A tryptophan with arginines for neighbors is the most distinctive residue of this mostly helical site on an AsnC family protein from Actinomycetes. Our binder is a 122-residue nanobody. All structures and binding outcomes here are computed predictions, with nothing measured.

Target sequence: MVDTTTNDPNDPVGHLVALRAVAEARRDLDDREYFHVLQARALGVSWEGIASALGVSRQAVHRRFRRRIAGDALATS

Starting nanobody: QVQLVESGGGLVQPGGSLRLSCAASGFTISSFLMGWYRQAPGKQRELVARFDTGGTPLYADSVKGRFTISGDNAKNTVYLQMNSLKPEDTAVYYCNALKEIDFETDEAIIYWGQGTQVTVSS

The predicted pose of the binder on its target:
């Protein structure tokens, strides 16, 4: 449970702090999701199987992981 | 022609350290996402550490702060430095190379090494 209570409920700064915390949590979940995607791919799981497990279309998987997936269009540095 | 050869495994006491090496031949490691997996008896093979696109390392929660993945492109070799070893780290450790080829057809190149045994016991 995330506690975002402030001393002044009309203070917009408290809402910005809460939004930052949400964004950080979302980034953490994205990293954990990608970690498991990499594990699944190394074990031979199809992209269709990954999409099904995530409850999204294969096209959504492509868009979400495109920049992290090695291929013709991926940037490396 | 393609080969991944792990070495550096062995028996070590709890709290000890080991350094695993994975020497690759037949391909250039910089063209692949290199990683380390492990498999304990009766369990599924699990990701321990690997490189992301761009060379950033990723770690399983159970090894963060204790294990470090690194690479030496000149030697075509990837390493896993394992510190503060625990009995639960006991497993066969496998080197893995992954290169995605074509998203639409699921085509990817996946290479596995033969594994090296790590045993952490007093």
């Amino acid at each position: 449970m995330v506690d975002t209570t402030t001393n002044d409920p009309n203070d917009p700064v408290g809402h910005l702090v809460a939004l930052r915390a949400v964004a950080e949590a979302r980034r953490d979940l994205d990293d954990r999701e990608y970690f498991h995607v990499l594990q699944a791919r190394a074990l031979g799981v199809s992209w269709e199987g990954i999409a099904s497990a995530l409850g999204v279309s294969r096209q959504a998987v492509h868009r979400r992981f495109r920049r992290r997936i090695a291929g013709d269009a991926l940037a490396t540095s | 022609q393609v080969q991944l050869v792990e070495s550096g495994g062995g028996l070590v006491q709890p709290g000890g350290s080991l350094r695993l090496s994975c020497a690759a031949s037949g391909f250039t490691i910089s063209s692949f996402l290199m990683g380390w997996y492990r498999q304990a008896p009766g369990k599924q093979r699990e990701l321990v550490a690997r490189f992301d696109t761009g060379g950033t390392p990723l770690y399983a929660d159970s090894v963060k702060g204790r294990f470090t993945i690194s690479g030496d492109n000149a030697k075509n070799t990837v390493y896993l430095q394992m510190n503060s070893l625990k009995p639960e780290d006991t497993a066969v450790y496998y080197c893995n190379a992954l290169k995605e080829i074509d998203f639409e057809t699921d085509e990817a190149i996946i290479y596995w090494g033969q594994g090296t045994q790590v045993t952490v016991s007093s």

Initially, the binder's CDR3 loop meets that tryptophan, W47, along with target R41 and R58, while CDR2 lies against target Y34, F35 and L38. Each trial mutates the parent, the best design so far.

## Trial 1: Both loops

Does D52Q+T53H+E100R+D106R improve binding? No, predicted binding gets worse. In the parent, E100 and D106 form salt bridges with target R41 and R58, respectively, while D52 and T53 hydrogen-bond to target Y34 and the R68 backbone. The variant has no reliable placement. Arginines facing arginines probably repel, though the CDR2 mutations may contribute.

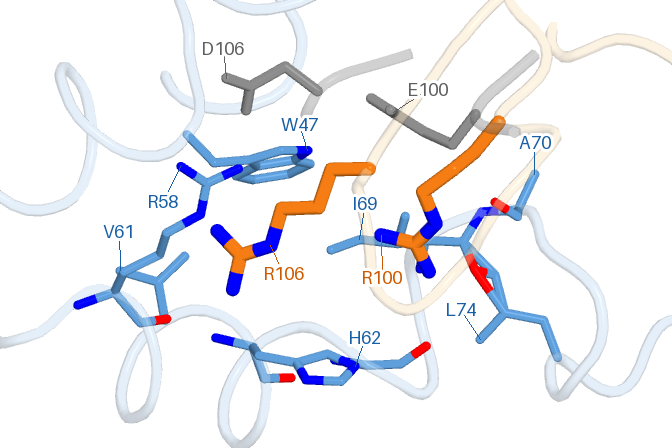
D106R+E100R overlaid on the parent's pose near target W47 and R58, with old side chains gray, new ones orange and target residues blue. Each close-up shows one of several predicted models, with close polar atoms joined by dashes; a bond that most other predictions lack is treated as absent in the text.

## Trial 2: Isoleucine at 53

Would T53I+Y59E+T105S hurt binding? No, likely no real effect, and the parent stays. Binder I53 loses threonine's hydrogen bond to the target R68 backbone but still rests against that residue, suggesting the hydroxyl is dispensable. Positions 59 and 105 only graze the target, before and after.

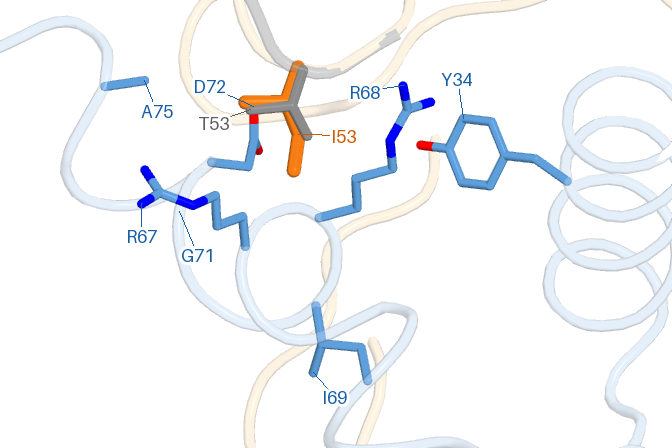
T53I beside target R67, R68 and I69.

## Trial 3: Proline in CDR3

What is the expected effect of T53S+D106E+A108P+I110M? Weaker binding. The parent's D106 fits against target S46 and hydrogen-bonds to the W47 backbone. Glutamate keeps the charge but may be too long, and proline could distort the loop. With no dependable model of the complex, the cause stays open.

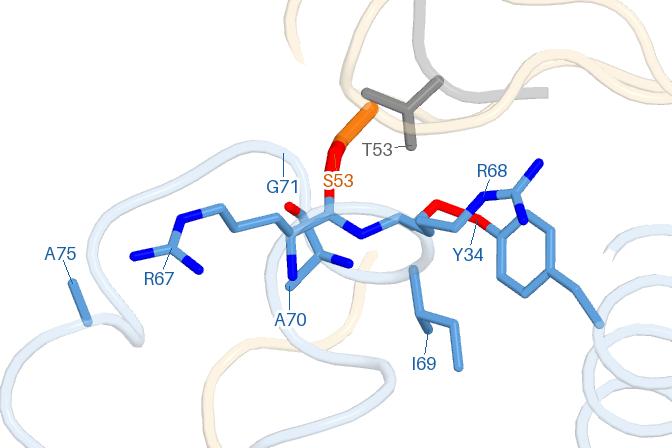
T53S near target Y34 and R68.

## Trial 4: Charges at 50 and 99

Does R50D+K99R strengthen binding? No, it is predicted to weaken it. The parent's R50 leans on target L38, while its K99 has no lasting contact. The variant cannot be placed with confidence, and those contacts do not explain why.

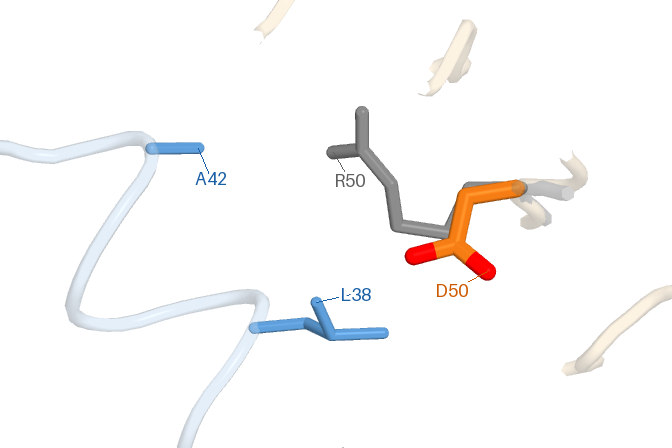
R50D overlaid on the parent's pose near target L38 and A42.

## Trial 5: Moving an aromatic ring

Would F103T+I110W hurt how the binder sticks? Yes, it's predicted to hurt. Binder F103 nestles among target W47, R58, V61, H62 and I69, a space threonine probably cannot fill. Tryptophan at 110 might also crowd target A42. No convincing pose emerges.

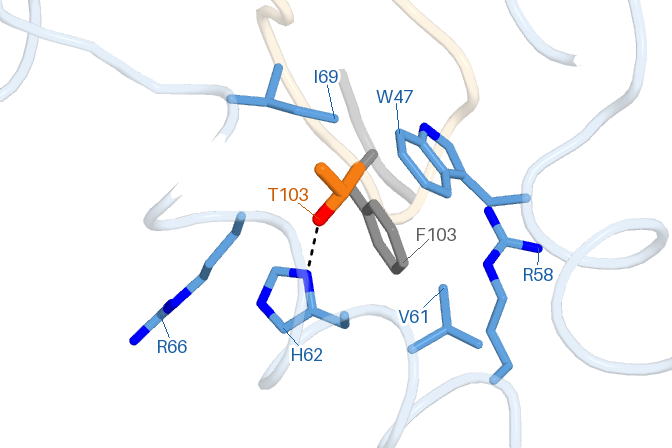
F103T among target W47, R58, V61 and H62.

## Trial 6: The CDR3 acids

What should E100R+D106P do to binding? It is expected to diminish it. Both mutations remove acids paired with target R41 or R58, and proline also restricts the backbone. Either mutation could account for the uncertain docking.

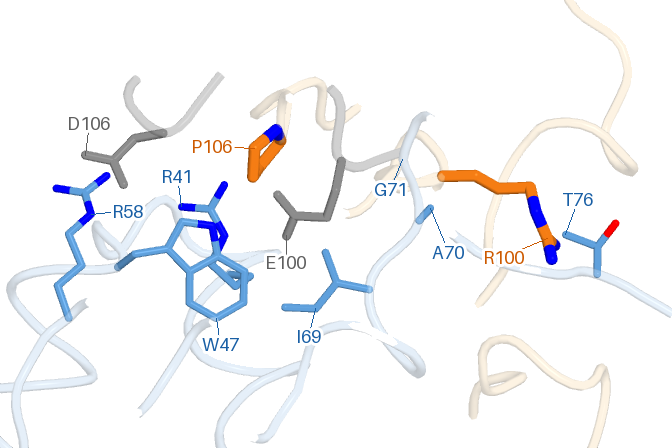
D106P+E100R overlaid on the parent's pose near target R41, W47 and R58.

## Trial 7: Small polar side chains

Does L33N+R50D+I110V improve binding? Yes, predicted binding improves, and this becomes the parent. In CDR1, L33 only brushed target L38, whereas N33 hydrogen-bonds to target Y34 and the R68 backbone. Binder D50 also bonds to Y34 while keeping contact with L38. V110 eases away from target A42, and the pose shifts.

R50D was also in the losing variant of trial 4, so its value seems to depend on its company. N33 and D50 may work together around the target's tyrosine, although neither is tested alone.

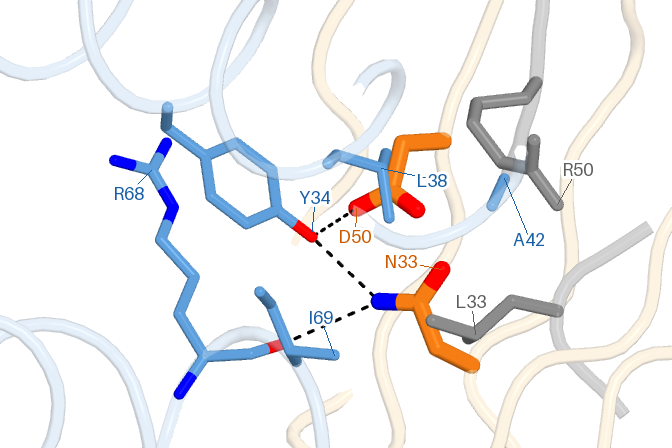
L33N+R50D beside target Y34, L38 and R68.

## Trial 8: Two neighboring pairs

Would L58E+Y59S+E100R+I101W hurt binding? Yes, it's predicted to hurt badly. Glutamate replaces a leucine lying against target D31 and Y34, while arginine replaces the acid paired with target R41. Like charges would meet in both places, which may be why no trustworthy pose appears.

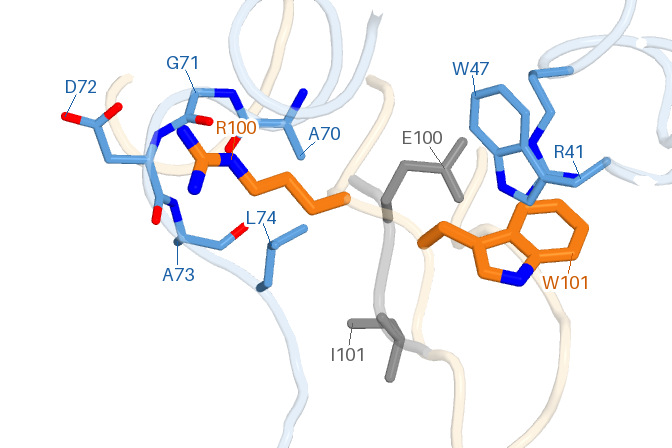
E100R+I101W overlaid on the parent's pose near target R41, W47 and D72.

## Trial 9: A more polar CDR3

What is the expected effect of L98S+I101K+F103Q? Much weaker binding. The parent's L98 touches target I69, and its F103 lies against target W47, R58 and H62. Polar replacements probably give up that nonpolar packing, and the variant finds no clear position.

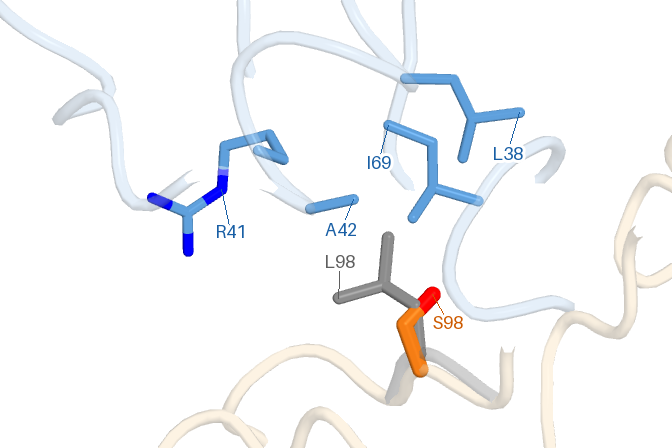
L98S overlaid on the parent's pose near target L38, R41, A42 and I69.

## Trial 10: Reshaping hydrophobic residues

Does L58I+F103W help binding? Yes, it is predicted to, and both mutations carry forward. Binder W103 keeps phenylalanine's contact with target W47 and H62 and extends to F65 and R66. Binder I58 holds target D31 and Y34 and adds F35. The larger ring plausibly fills its pocket better, but either mutation could supply the gain.

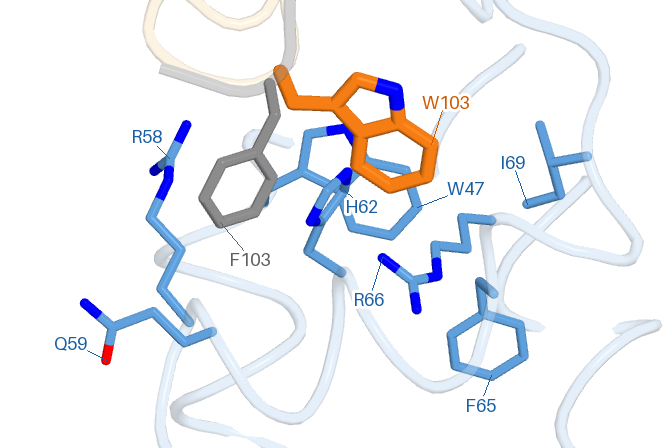
F103W among target W47, H62, F65 and R66.

## Trial 11: Isoleucine at 106

Would S31T+F51G+Y59F+D106I weaken binding? Yes, the predicted loss is large. Isoleucine cannot reproduce the side-chain bonds from binder D106 to target R58 and the W47 backbone. The other positions hardly meet the target, though glycine at 51 could loosen the nanobody's fold. The variant's placement is unresolved.

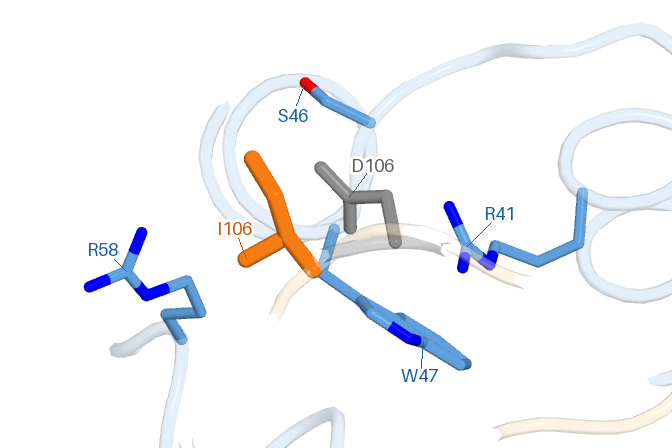
D106I beside target R41, S46, W47 and R58.

## Trial 12: Around the rim

How is S31Y+T105I+A108S+V110G expected to affect binding? It should diminish it sharply. Of these positions, only the parent's V110 sits firmly against the target, at A42. Glycine removes that side chain and adds flexibility, but such sparse contacts do not fully explain the lack of a credible pose.

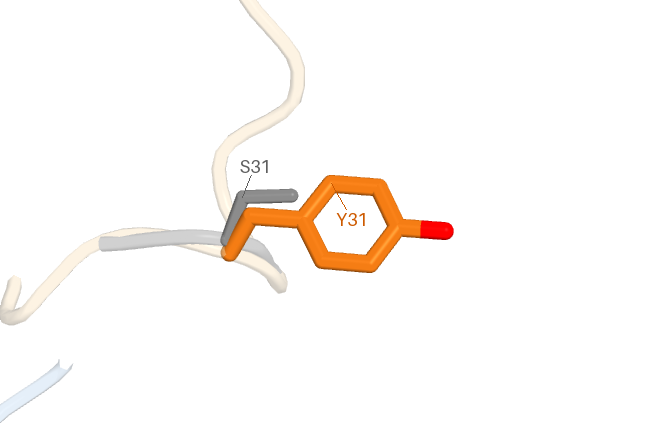
S31Y overlaid on the parent's pose, with no target residue close enough to draw.

## Trial 13: Arginine at 50

Does D50R+T53V+I109V improve binding? No, predicted binding is far worse. Binder R50 still touches target L38 but loses aspartate's hydrogen bond to Y34. The pose shifts, and binder N33 loses its bonds to target Y34 and the R68 backbone. Binder V53 keeps only its packing against R68, and position 109 stays out of contact. Disruption around the tyrosine is a plausible cause.

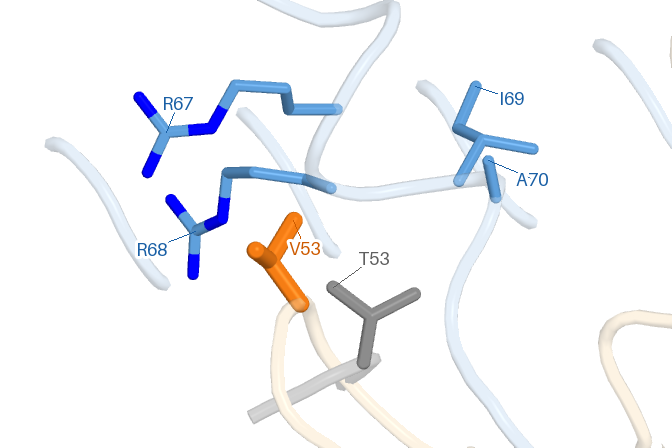
T53V beside target R67, R68, I69 and A70.

## Trial 14: Phenylalanine at 98

Would T53V+L98F+K99R+E107Q hurt binding? No, it's actually predicted to help, and this becomes the parent. Where binder L98 touched only target L38, F98 also spans R41, A42 and I69. Binder R99 keeps lysine's salt bridge to target D72, and Q107 remains peripheral. Binder V53 loses a bond to the target R67 backbone but retains the backbone pairing with R68.

The ring looks like the main gain, though it is not isolated. Valine's acceptance here also points toward D50R as the trouble in trial 13.

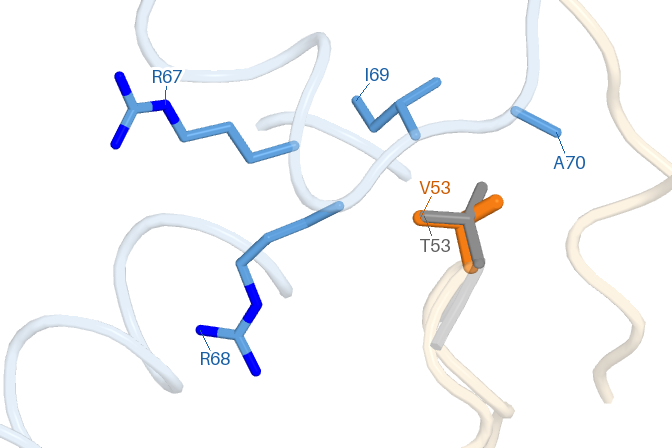
T53V against the target stretch from R67 to A70.

## Trial 15: Revisiting 98 and 99

What is the expected effect of G54E+F98L+R99K? Diminished binding. Binder L98 retreats to target L38 alone, K99 lacks the salt bridge to target D72, and E54 finds no stable partner. Lysine made that bridge in an earlier parent, so losing the ring seems the likelier cause.

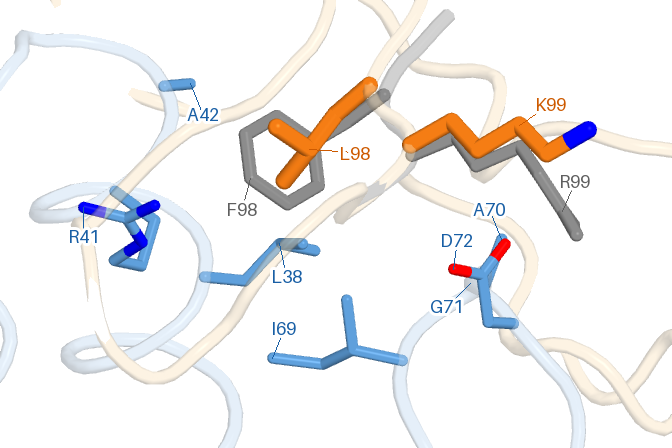
F98L+R99K near target L38, R41, I69 and D72.

## Trial 16: Along CDR2

Does D50R+I58S+Y59H+I101L improve binding? No, it makes predicted binding much worse. As in trial 13, binder positions 50 and 33 both lose their hydrogen bonds to target Y34, strengthening the case against arginine beside N33. Serine at 58 also gives up isoleucine's packing against target D31, Y34 and F35.

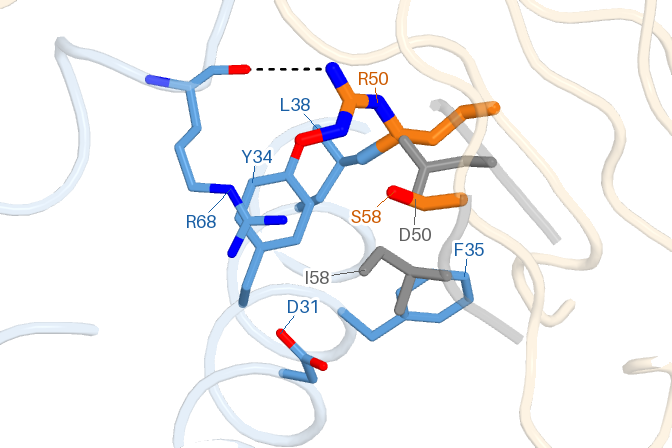
D50R+I58S beside target D31, Y34, F35 and L38.

## Trial 17: Four aromatic positions

Would F32I+Y59V+F98Y+W103R hurt binding? Yes, it's predicted to hurt greatly. The parent's W103 is surrounded by target W47, H62, F65, R66, I69 and L74. Arginine would trade a broad ring for a positive charge near target R66. That makes it a likely culprit, though there is no reliable pose to inspect.

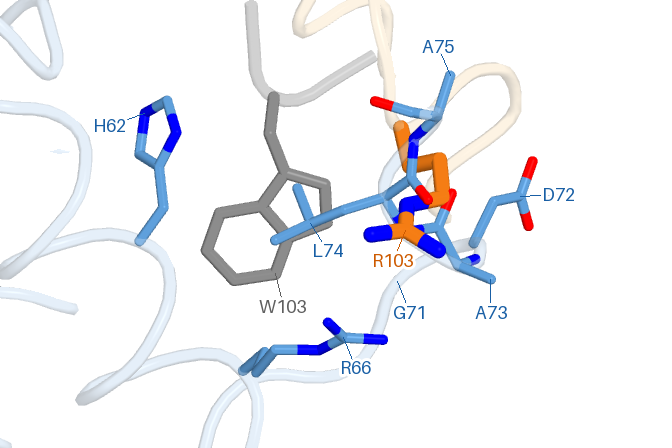
W103R overlaid on the parent's pose near target H62, R66 and L74.

## Trial 18: Side chains along CDR3

What should we expect from F98Y+E100D+T105A+D106N? About the same predicted binding, so the parent stays. Binder Y98 keeps the ring's contacts and adds a hydrogen bond to target R41, with which binder D100 preserves the salt bridge. Binder N106 loses the bridge to target R58 but hydrogen-bonds to R41, E48 and the W47 backbone, while binder W103 sheds some contacts. Size and hydrogen bonding may matter more than charge at 106.

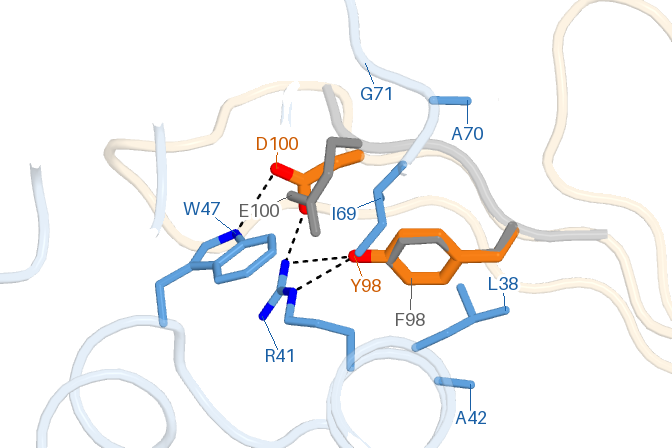
E100D+F98Y near target L38, R41 and W47.

## Trial 19: Redistributing charge

Does S31E+D50M+R99K+D106R improve binding? No, predicted binding falls steeply. Methionine cannot replace binder D50's hydrogen bond to target Y34, and arginine at 106 would face target R58. Either could explain why the variant has no well-defined placement.

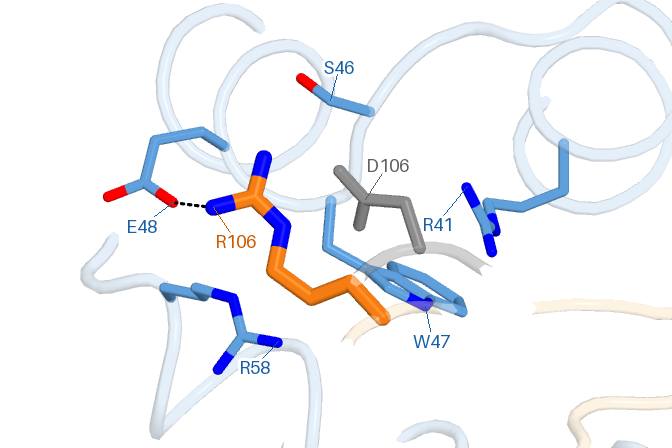
D106R near target R41, W47, E48 and R58.

## What this target wants

The best design comes from trial 14 and carries L33N+R50D+T53V+L58I+L98F+K99R+F103W+E107Q+I110V. Its predicted binding is far better than the starting nanobody's, with moderate confidence in the modelled interface.

Final sequence: QVQLVESGGGLVQPGGSLRLSCAASGFTISSFNMGWYRQAPGKQRELVADFDVGGTPIYADSVKGRFTISGDNAKNTVYLQMNSLKPEDTAVYYCNAFREIDWETDQAIVYWGQGTQVTVSS

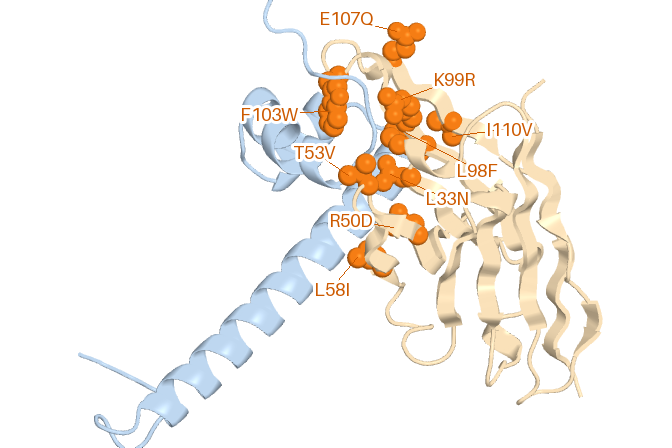
The final complex, with the target pale blue, the binder pale orange and side chains that differ from the start as orange spheres.

The predictions favor small hydrogen-bonding residues, N33 and D50, around target Y34, with a hydrophobic residue at binder position 58 beside them. In CDR3, they favor an aromatic ring at 98 over target L38 and A42, and tryptophan at 103 among target W47, H62 and F65. They also favor an acid at 100 for target R41, a basic residue at 99 for target D72, and aspartate or asparagine at 106. Binder position 53 is more forgiving.

The changes to avoid appear to be arginine at 100 or 106, arginine at 50 alongside N33, small or polar replacements at 103, and bulkier residues or proline at 106. Every trial combines mutations, so each of these preferences remains an inference.